# Reading a nanobody's interface with RelE

The target is the addiction module toxin RelE from the Bacteroidota/Chlorobiota group.

Target sequence: MDRKAIVITRSEDGKRCIAVDQSNYEVILAFLGADKRHKSKFRDIANVILNGLRNTELYDKEEPDAKSKGVRAMKFFKGQENARIYCREVTREDKTFVIIASELLESKKTQKINQKILNIIHRVASYDYKEIIDPS

Starting nanobody, numbered sequentially rather than by an antibody scheme: EVQLVESGGGLVQPGGSLRLSCAASGFTFSLYFMSWVRQAPGKGLEWIGRISPLGFTKYNPSLKSLVTISRDNSKNTLYLQMNSLRAEDTATYYCARPDLEISGAFDIWGQGTTVTVSS

A model of the two together, with the target as the first chain:
């Protein structure tokens, strides 16, 4: 399923960036910018991603089955609402590595993957980001 | 109607500082990137920098040490702080809204505010 993404930040050297799915842009930005708690958590996650660090408490693979290949998740507020943003990763022709925030799950009340969550992960796995827009 | 209105320009001495404002109306400011661009007399447009909806900035490398872009989404206002101003910073300063459909494009421009750096 062909999708577009909008770059919202880059690493200092420009080789890694975070983008947001264009169709879900308003919903995802509203979540990320909702208050200081959301903004601060996203800055922590972005630091992990943009510096190529490994921190599975913040950003990790989310592949519960074969149809879920390539899906990762940003993890918000463990022990509380346990929100997730399911992501795809794309390397552009110029070798820029793009992490795309694709779909938001505002609350994950259980550690089990139910059918609602699985449907989201399968949709995200089916996304093909043909165009990545970098606003000037 | 969608509008961007710059203010805060004027005459400033070399070495001085100035803060420009850009008031936005007619659109959901908090969802858009915002940019500053300037044009010196007789010269082309020079991109200064941009700020994302969440506050992430990027600057023209030649201007990075001189400028700071910020925004207040609750006031629908974009800011440009300029320090250590020089005569070569004399220009008309524009705020502009980057297009979210077309990379490299701006879909709304302000009318500009003039900054003159002179002894």
């Amino acid at each position: 399923m062909d999708r577009k993404a909008i770059v919202i930040t880059r690493s200092e050297d420009g080789k890694r960036c975070i983008a947001v799915d264009q169709s879900n842009y308003e919903v995802i930005l509203a979540f990320l910018g909702a208050d200081k708690r959301h903004k601060s958590k996203f800055r922590d996650i972005a630091n992990v991603i943009l510096n190529g660090l490994r921190n599975t408490e913040l950003y990790d693979k989310e592949e519960p089955d074969a149809k879920s290949k390539g899906v990762r998740a940003m993890k918000f507020f463990k022990g509380q609402e346990n929100a997730r943003i399911y992501c795809r990763e794309v390397t552009r022709e110029d070798k820029t590595f793009v992490i795309i925030a694709s779909e938001l799950l505002e609350s994950k009340k259980t550690q089990k993957i139910n059918q609602k969550i699985l449907n989201i992960i399968h949709r995200v796995a089916s996304y093909d980001y043909k165009e990545i827009i970098d606003p000037s | 109607e969608v509008q961007l209105v710059e203010s805060g320009g004027g005459l400033v001495q070399p070495g001085g500082s100035l803060r420009l404002s850009c008031a936005a109306s007619g659109f959901t400011f908090s969802l858009y990137f915002m940019s500053w661009v300037r044009q010196a007399p007789g010269k082309g447009l020079e991109w200064i920098g941009r700020i994302s909806p969440l506050g992430f900035t990027k600057y023209n490398p030649s201007l990075k040490s001189l400028v700071t872009i910020s925004r207040d989404n609750s006031k629908n206002t974009l800011y440009l702080q300029m320090n250590s101003l020089r005569a070569e910073d004399t220009a008309t300063y524009y705020c502009a809204r980057p297009d979210l459909e077309i990379s490299g494009a701006f879909d709304i421009w302000g009318q500009g505010t003039t900054v003159t750096v002179s002894s």

Nothing here has been measured at the bench; every structure and outcome is a computed prediction.

## The CDR3 and CDR2 loops

Can anyone tell me whether L100D/F106M weakens the starting nanobody, our first template? In its CDR3, L100 rests against target I6, Y25 and P135, and F106 against target S136.

Yes, it is predicted to bind far more weakly, and the template stays. No reliable binding arrangement emerges. Burying aspartate's charge in a hydrophobic patch is a likely cost, though we cannot separate it from the methionine's effect.

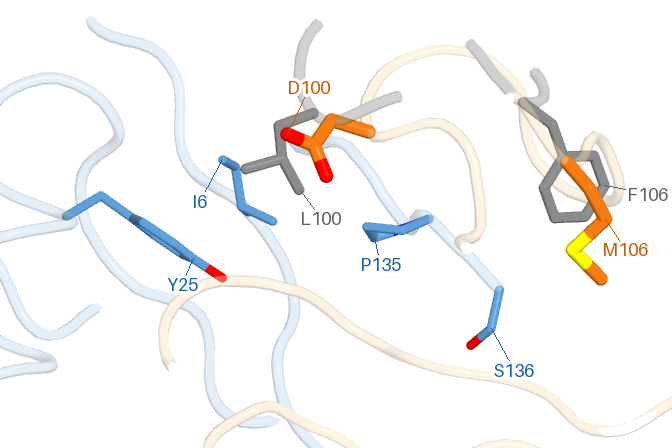
L100D/F106M beside target I6, Y25, P135 and S136, with old side chains gray, new ones orange and target residues blue. In every panel, a dashed line is a polar contact in that particular model; the discussion ignores those that don't recur across predictions.

What consequence does P53Y/S103L have for binding? The binder's P53, in CDR2, meets L29 on a target helix, while S103, in CDR3, hydrogen-bonds to the backbone of target D134.

Predicted binding becomes much weaker, and the nanobody cannot be placed with confidence. Tyrosine may be too large for proline's space, and a leucine side chain cannot supply serine's hydrogen bond.

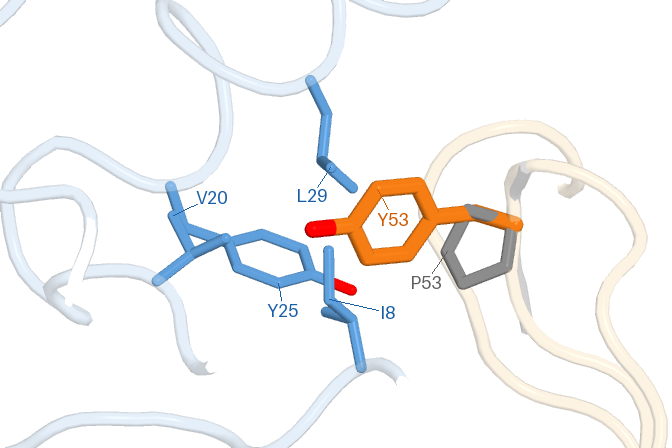
P53Y laid onto the template's pose, with target I8, V20, Y25 and L29.

What is the net effect of P98G/E101R in CDR3? The binder's P98 lies against target P135 and S136, and E101 grazes target Q22, E131 and I133.

A net gain is predicted, and this design becomes the template. G98 has no lasting contact, and R101 only brushes target I133. Binder G104 gains a backbone-to-backbone hydrogen bond with target D134, and F33 reaches target V7. Meanwhile, binder W47 and R50 lose their hydrogen bonds to the target's tail, and R50 its salt bridge with target D134. Glycine may let the loop settle differently, or arginine may suit the acidic surroundings.

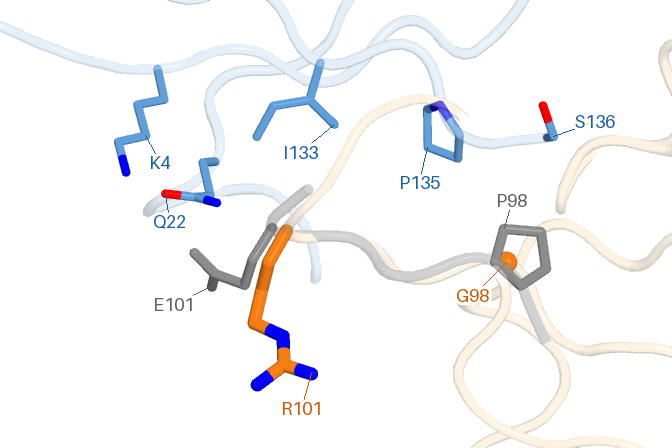
P98G/E101R with target K4, Q22, I133, P135 and S136.

Should we expect F33I/S103D to boost binding? F33, in CDR1, covers target V7, I8 and P135, while S103 touches target D134 and bonds to its backbone.

No, expect a decline. I33 keeps only target P135, while D103 retains serine's contacts and framework K64 regains a salt bridge with target E12. Placing one aspartate beside another may be costly, although isoleucine could also contribute.

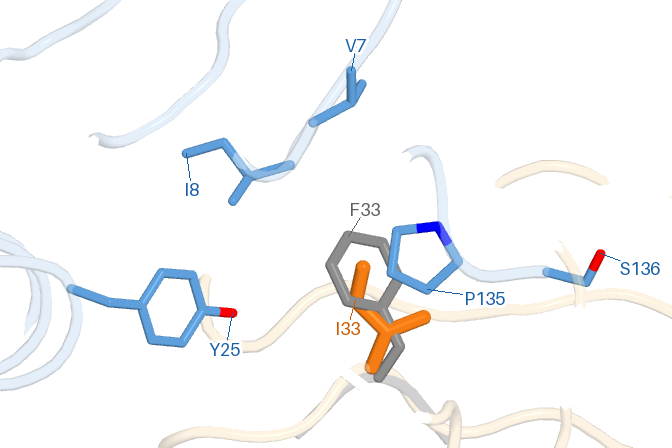
F33I with target V7, I8, Y25, P135 and S136.

I wonder, does L100I/S103W make a weaker binder? Here L100 still sits against target I6, Y25 and P135, and S103 holds the backbone of target D134.

Yes, a far weaker one in the prediction, with no dependable placement. Tryptophan may crowd the target's tail, and isoleucine, which branches closer to the backbone, need not fit where leucine does.

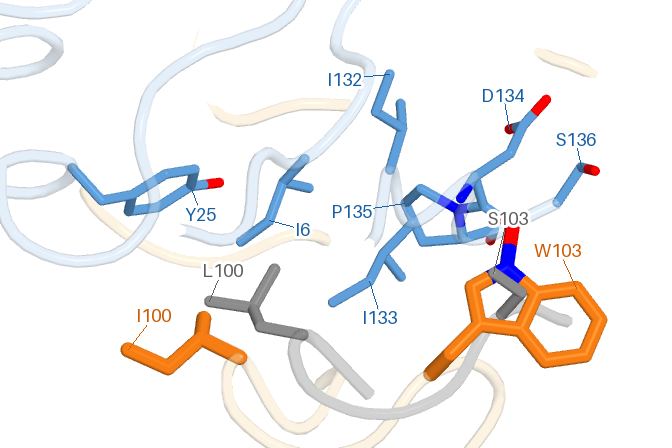
L100I/S103W with target I6, Y25 and I132 through S136.

What follows for binding from D99S/I102K? Both are peripheral CDR3 residues, D99 just reaching target P135 and I102 skimming target I133.

Predicted binding becomes stronger, so both mutations join the template. S99 and K102 make the same faint contacts, which leaves the gain unexplained. One possibility is that a more positive loop suits the acidic end of the target.

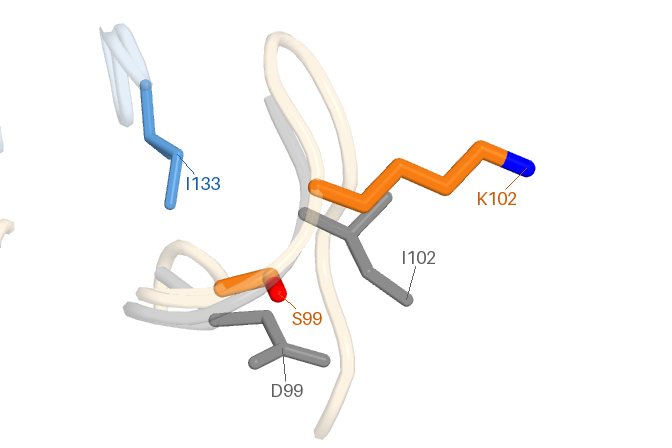
D99S/I102K with target I133.

## CDR2 and the target's helices

Where does R50T/S52I leave binding on balance? In CDR2, R50 now leans on target S136, and S52 lightly touches target I8.

The prediction is a net loss. T50 makes no stable contact, and I52 still only grazes target I8. Binder F33 loses target V7, and F56 loses target T9 and F42, suggesting that the pair disturbs how neighboring side chains are seated.

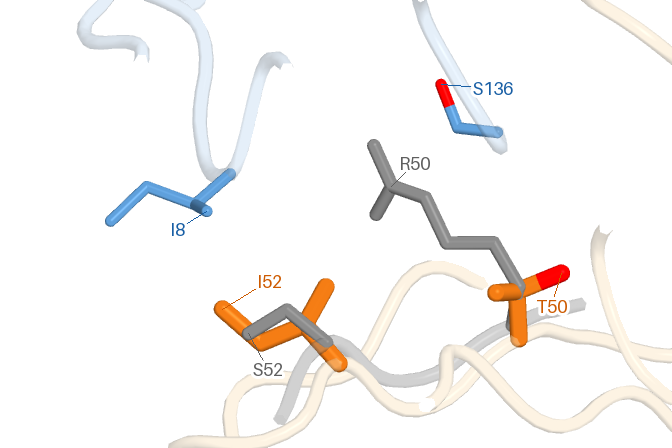
R50T/S52I with target I8 and S136.

Would you expect a boost from R50G/L54K? R50 meets target S136, while L54 nestles among L29, L32 and F42 on the target's helices.

No, expect a steep decline, with no trustworthy pose to inspect. Lysine would bring a charge into a hydrophobic pocket, and glycine could loosen the base of CDR2. Either might be responsible.

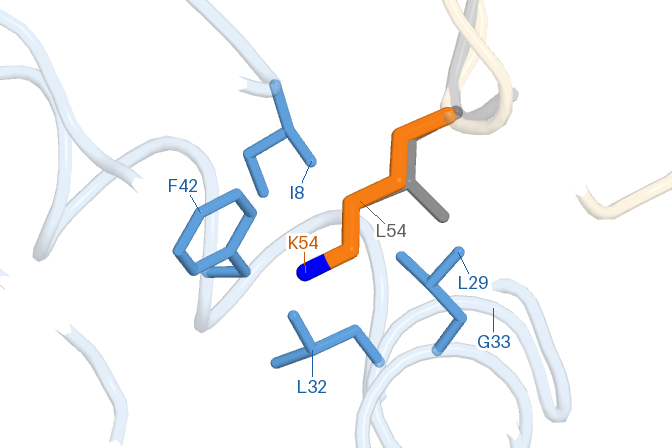
L54K laid onto the template's pose, with target I8, L29, L32, G33 and F42.

Could you tell me whether P53Y/S103R weakens binding? In the template, P53 contacts target L29, and S103 sits against target D134, bonded to its backbone.

Yes, predicted binding is far weaker, and no convincing complex forms. P53Y has now fared badly with two different partners, which hints at crowding. Both partners replace S103, however, so we cannot blame tyrosine alone.

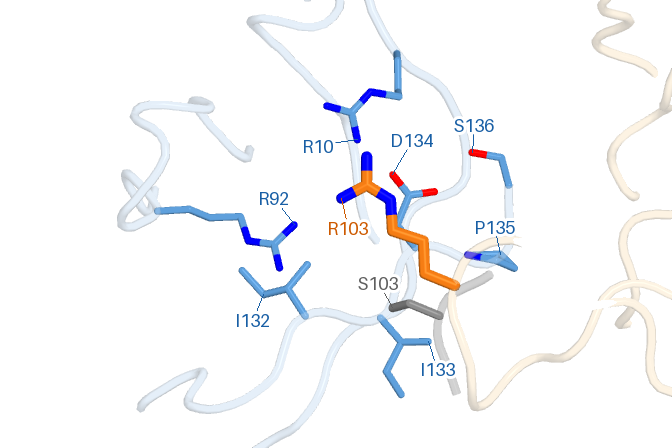
S103R with target R10, R92 and I132 through S136.

## CDR1 between the target's strand and tail

What does F33I/S103A do to binding? F33 now spans target V7, I8, P135 and S136, and S103 has its hydrogen bond to target D134.

Computed binding becomes much weaker. I33 touches only target P135, and A103 loses the bond, merely brushing target I133 and D134. Binder S35 and R50 gain hydrogen bonds to the tail's backbone, but R50 leaves target S136 and approaches the like charge of target R10. F33I/S103D kept the bond and cost less, which suggests that the bond matters, though the templates differ.

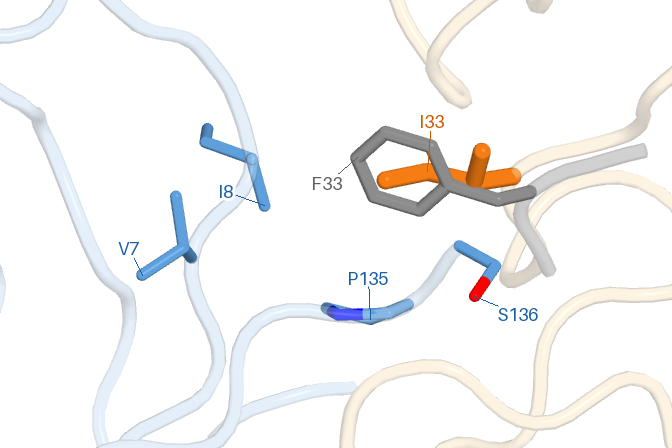
F33I with target V7, I8, P135 and S136.

What is the net effect of F33P alone? It removes that same aromatic ring from target V7, I8, P135 and S136.

We get a predicted net gain, and a new template. P33 touches only target P135, yet binder S35 and G104 gain hydrogen bonds to target S136, and K64 forms its salt bridge with target E12. Isoleucine also kept only P135, so lost ring contacts need not explain those earlier declines. Proline's compact shape and restricted backbone may help the tail settle against the nanobody.

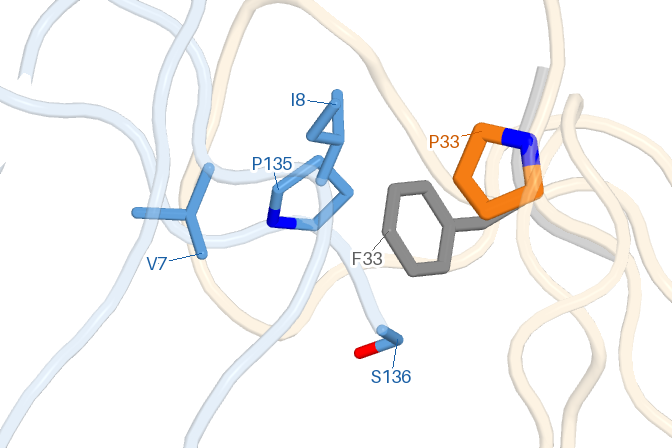
F33P with target V7, I8, P135 and S136.

## The surface around target Y25

Should we look for a boost from L100E? In this template, the CDR3 leucine lies against target I6 and Y25.

No, expect a large decline. E100 gives up both contacts and only skims target Q22 and I133. This time the mutation stands alone, so the loss belongs to position 100. The patch probably needs a nonpolar partner, a reading that also fits the L100D design.

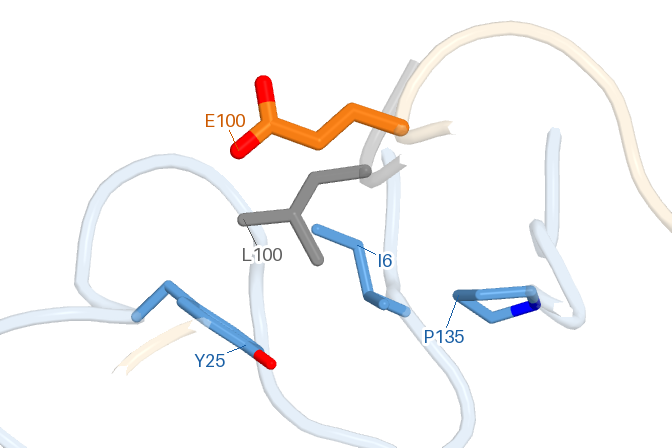
L100E with target I6, Y25 and P135.

Might L31V/R50T give us a weaker binder? L31, in CDR1, touches target Y25, E26 and L29, and its backbone bonds to Y25. R50 now hardly reaches target P135 and S136.

Yes, it is predicted to be weaker. V31 keeps the bond but loses target E26, while T50 settles against target S136. Binder L100 gains a backbone hydrogen bond to target Q22, but S35, G104 and A105 all lose theirs to target S136. That loosened tail may explain the decline. R50T has appeared in an earlier loss, but never alone.

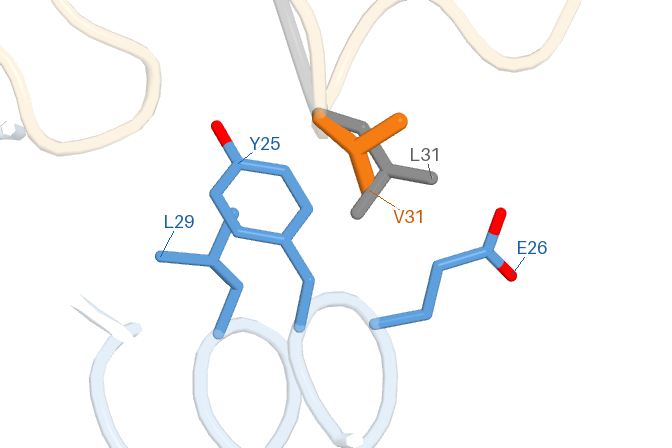
L31V with target Y25, E26 and L29.

## The target's first strand and neighboring helices

What consequence should F56Y/S103H have? F56, in CDR2, rests on target T9, F42 and R43, and S103 bonds to the backbone of target D134.

Modelled binding becomes weaker. Y56 keeps target T9 and F42 but loses R43, whereas H103 preserves serine's contacts. The added hydroxyl may shift the aromatic ring, though histidine's bulk could carry its own cost.

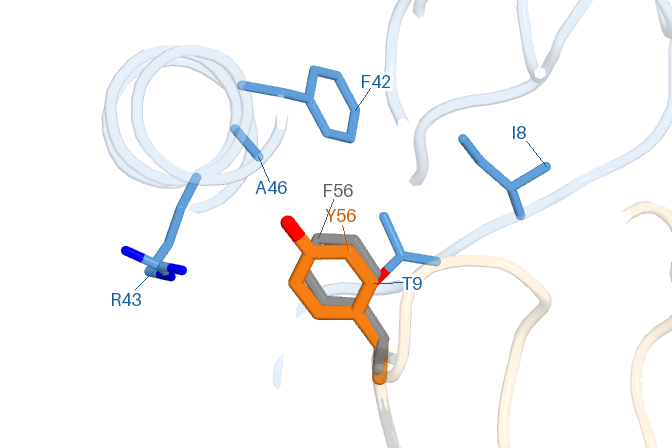
F56Y with target I8, T9, F42, R43 and A46.

What is the overall effect of P53R/S103V? Once more, P53 starts against target L29 and S103 against target D134.

A large net loss is predicted, and the nanobody's position becomes uncertain. Arginine, like tyrosine, is much larger than proline and may not fit beside the helix. Valine also lacks serine's hydroxyl, so both mutations remain suspects.

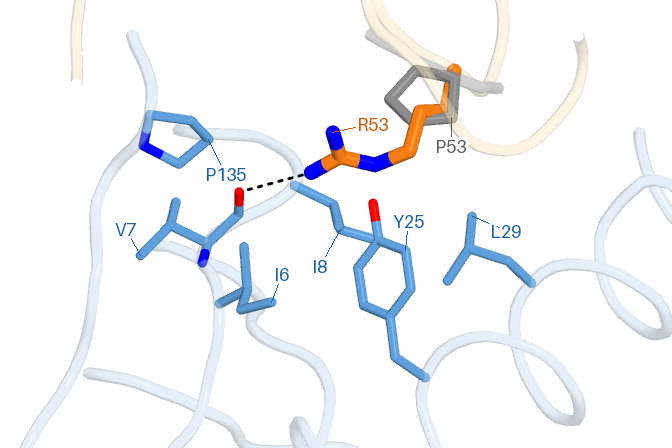
P53R with target I6, V7, I8, Y25, L29 and P135.

Is P33Y likely to boost binding? The template's P33 touches only target P135.

No, expect a decline. Y33 hydrogen-bonds to the backbone of target V7 and I8 and contacts V7, P135 and S136. Yet binder K64 loses its salt bridge to target E12, and A105 its backbone bond to target S136. As with phenylalanine, a large ring here may buy local contacts at the expense of the wider fit.

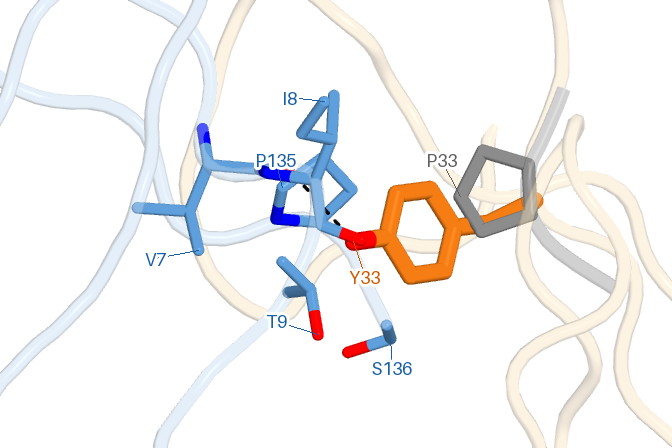
P33Y with target V7, I8, T9, P135 and S136.

Would you say F56N/S99V weakens the binder? F56 covers target T9, F42 and R43, while S99 scarcely meets target P135.

Yes, it is predicted to be far weaker. N56 touches and hydrogen-bonds to target T9 but loses F42 and R43, and V99 remains peripheral. Binder S35 loses its hydrogen bond, K64 its salt bridge, and S103 its close fit against target D134. A small amide probably cannot replace the ring's broad surface, though valine may also alter CDR3.

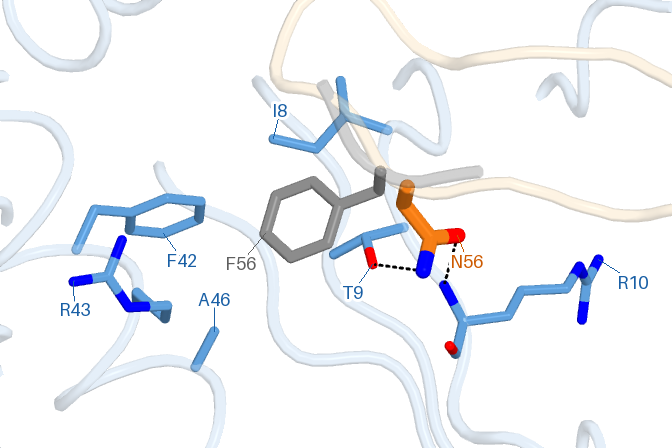
F56N with target I8, T9, R10, F42, R43 and A46.

## The whole interface

The best design is the template established by F33P. It carries F33P/P98G/D99S/E101R/I102K, has a confidently modelled interface, and is predicted to bind far better than the starting nanobody.

Final sequence: EVQLVESGGGLVQPGGSLRLSCAASGFTFSLYPMSWVRQAPGKGLEWIGRISPLGFTKYNPSLKSLVTISRDNSKNTLYLQMNSLRAEDTATYYCARGSLRKSGAFDIWGQGTTVTVSS

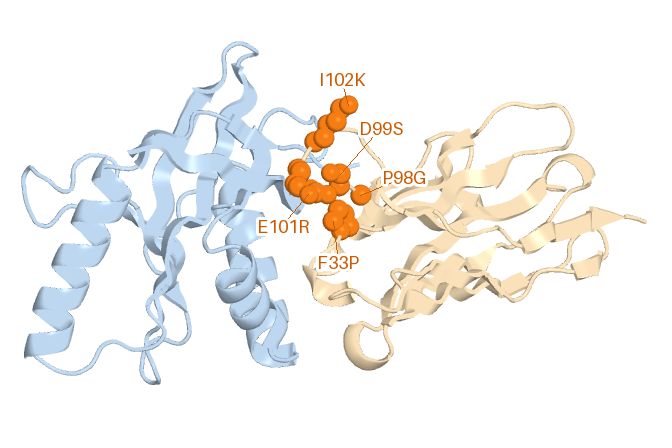
The final complex, with the target pale blue, the binder pale orange and the side chains that differ from the start as orange spheres.

So what does RelE want from a binder? The predictions favor nonpolar side chains against its helices and first strand: L31 on target Y25, E26 and L29, a compact P53 on target L29, L54 among target L29, L32 and F42, an aromatic F56 over target T9, F42 and R43, and L100 on target I6 and Y25. Of these, only L100 is tested by a lone mutation.

Along the target's tail, they favor hydrogen bonds, from a small polar S103 and the G104 backbone to target D134, and from S35, G104 and A105 to target S136, with F106 alongside. Binder K64 adds a salt bridge to target E12. Proline is preferred to an aromatic ring at binder position 33, and a more positive CDR3 with glycine at 98 is favored as a package.

The predictions argue against charges in the hydrophobic patches, against bulk at binder positions 53 and 103, and against adding local contacts at the cost of the bonds that hold the target's tail.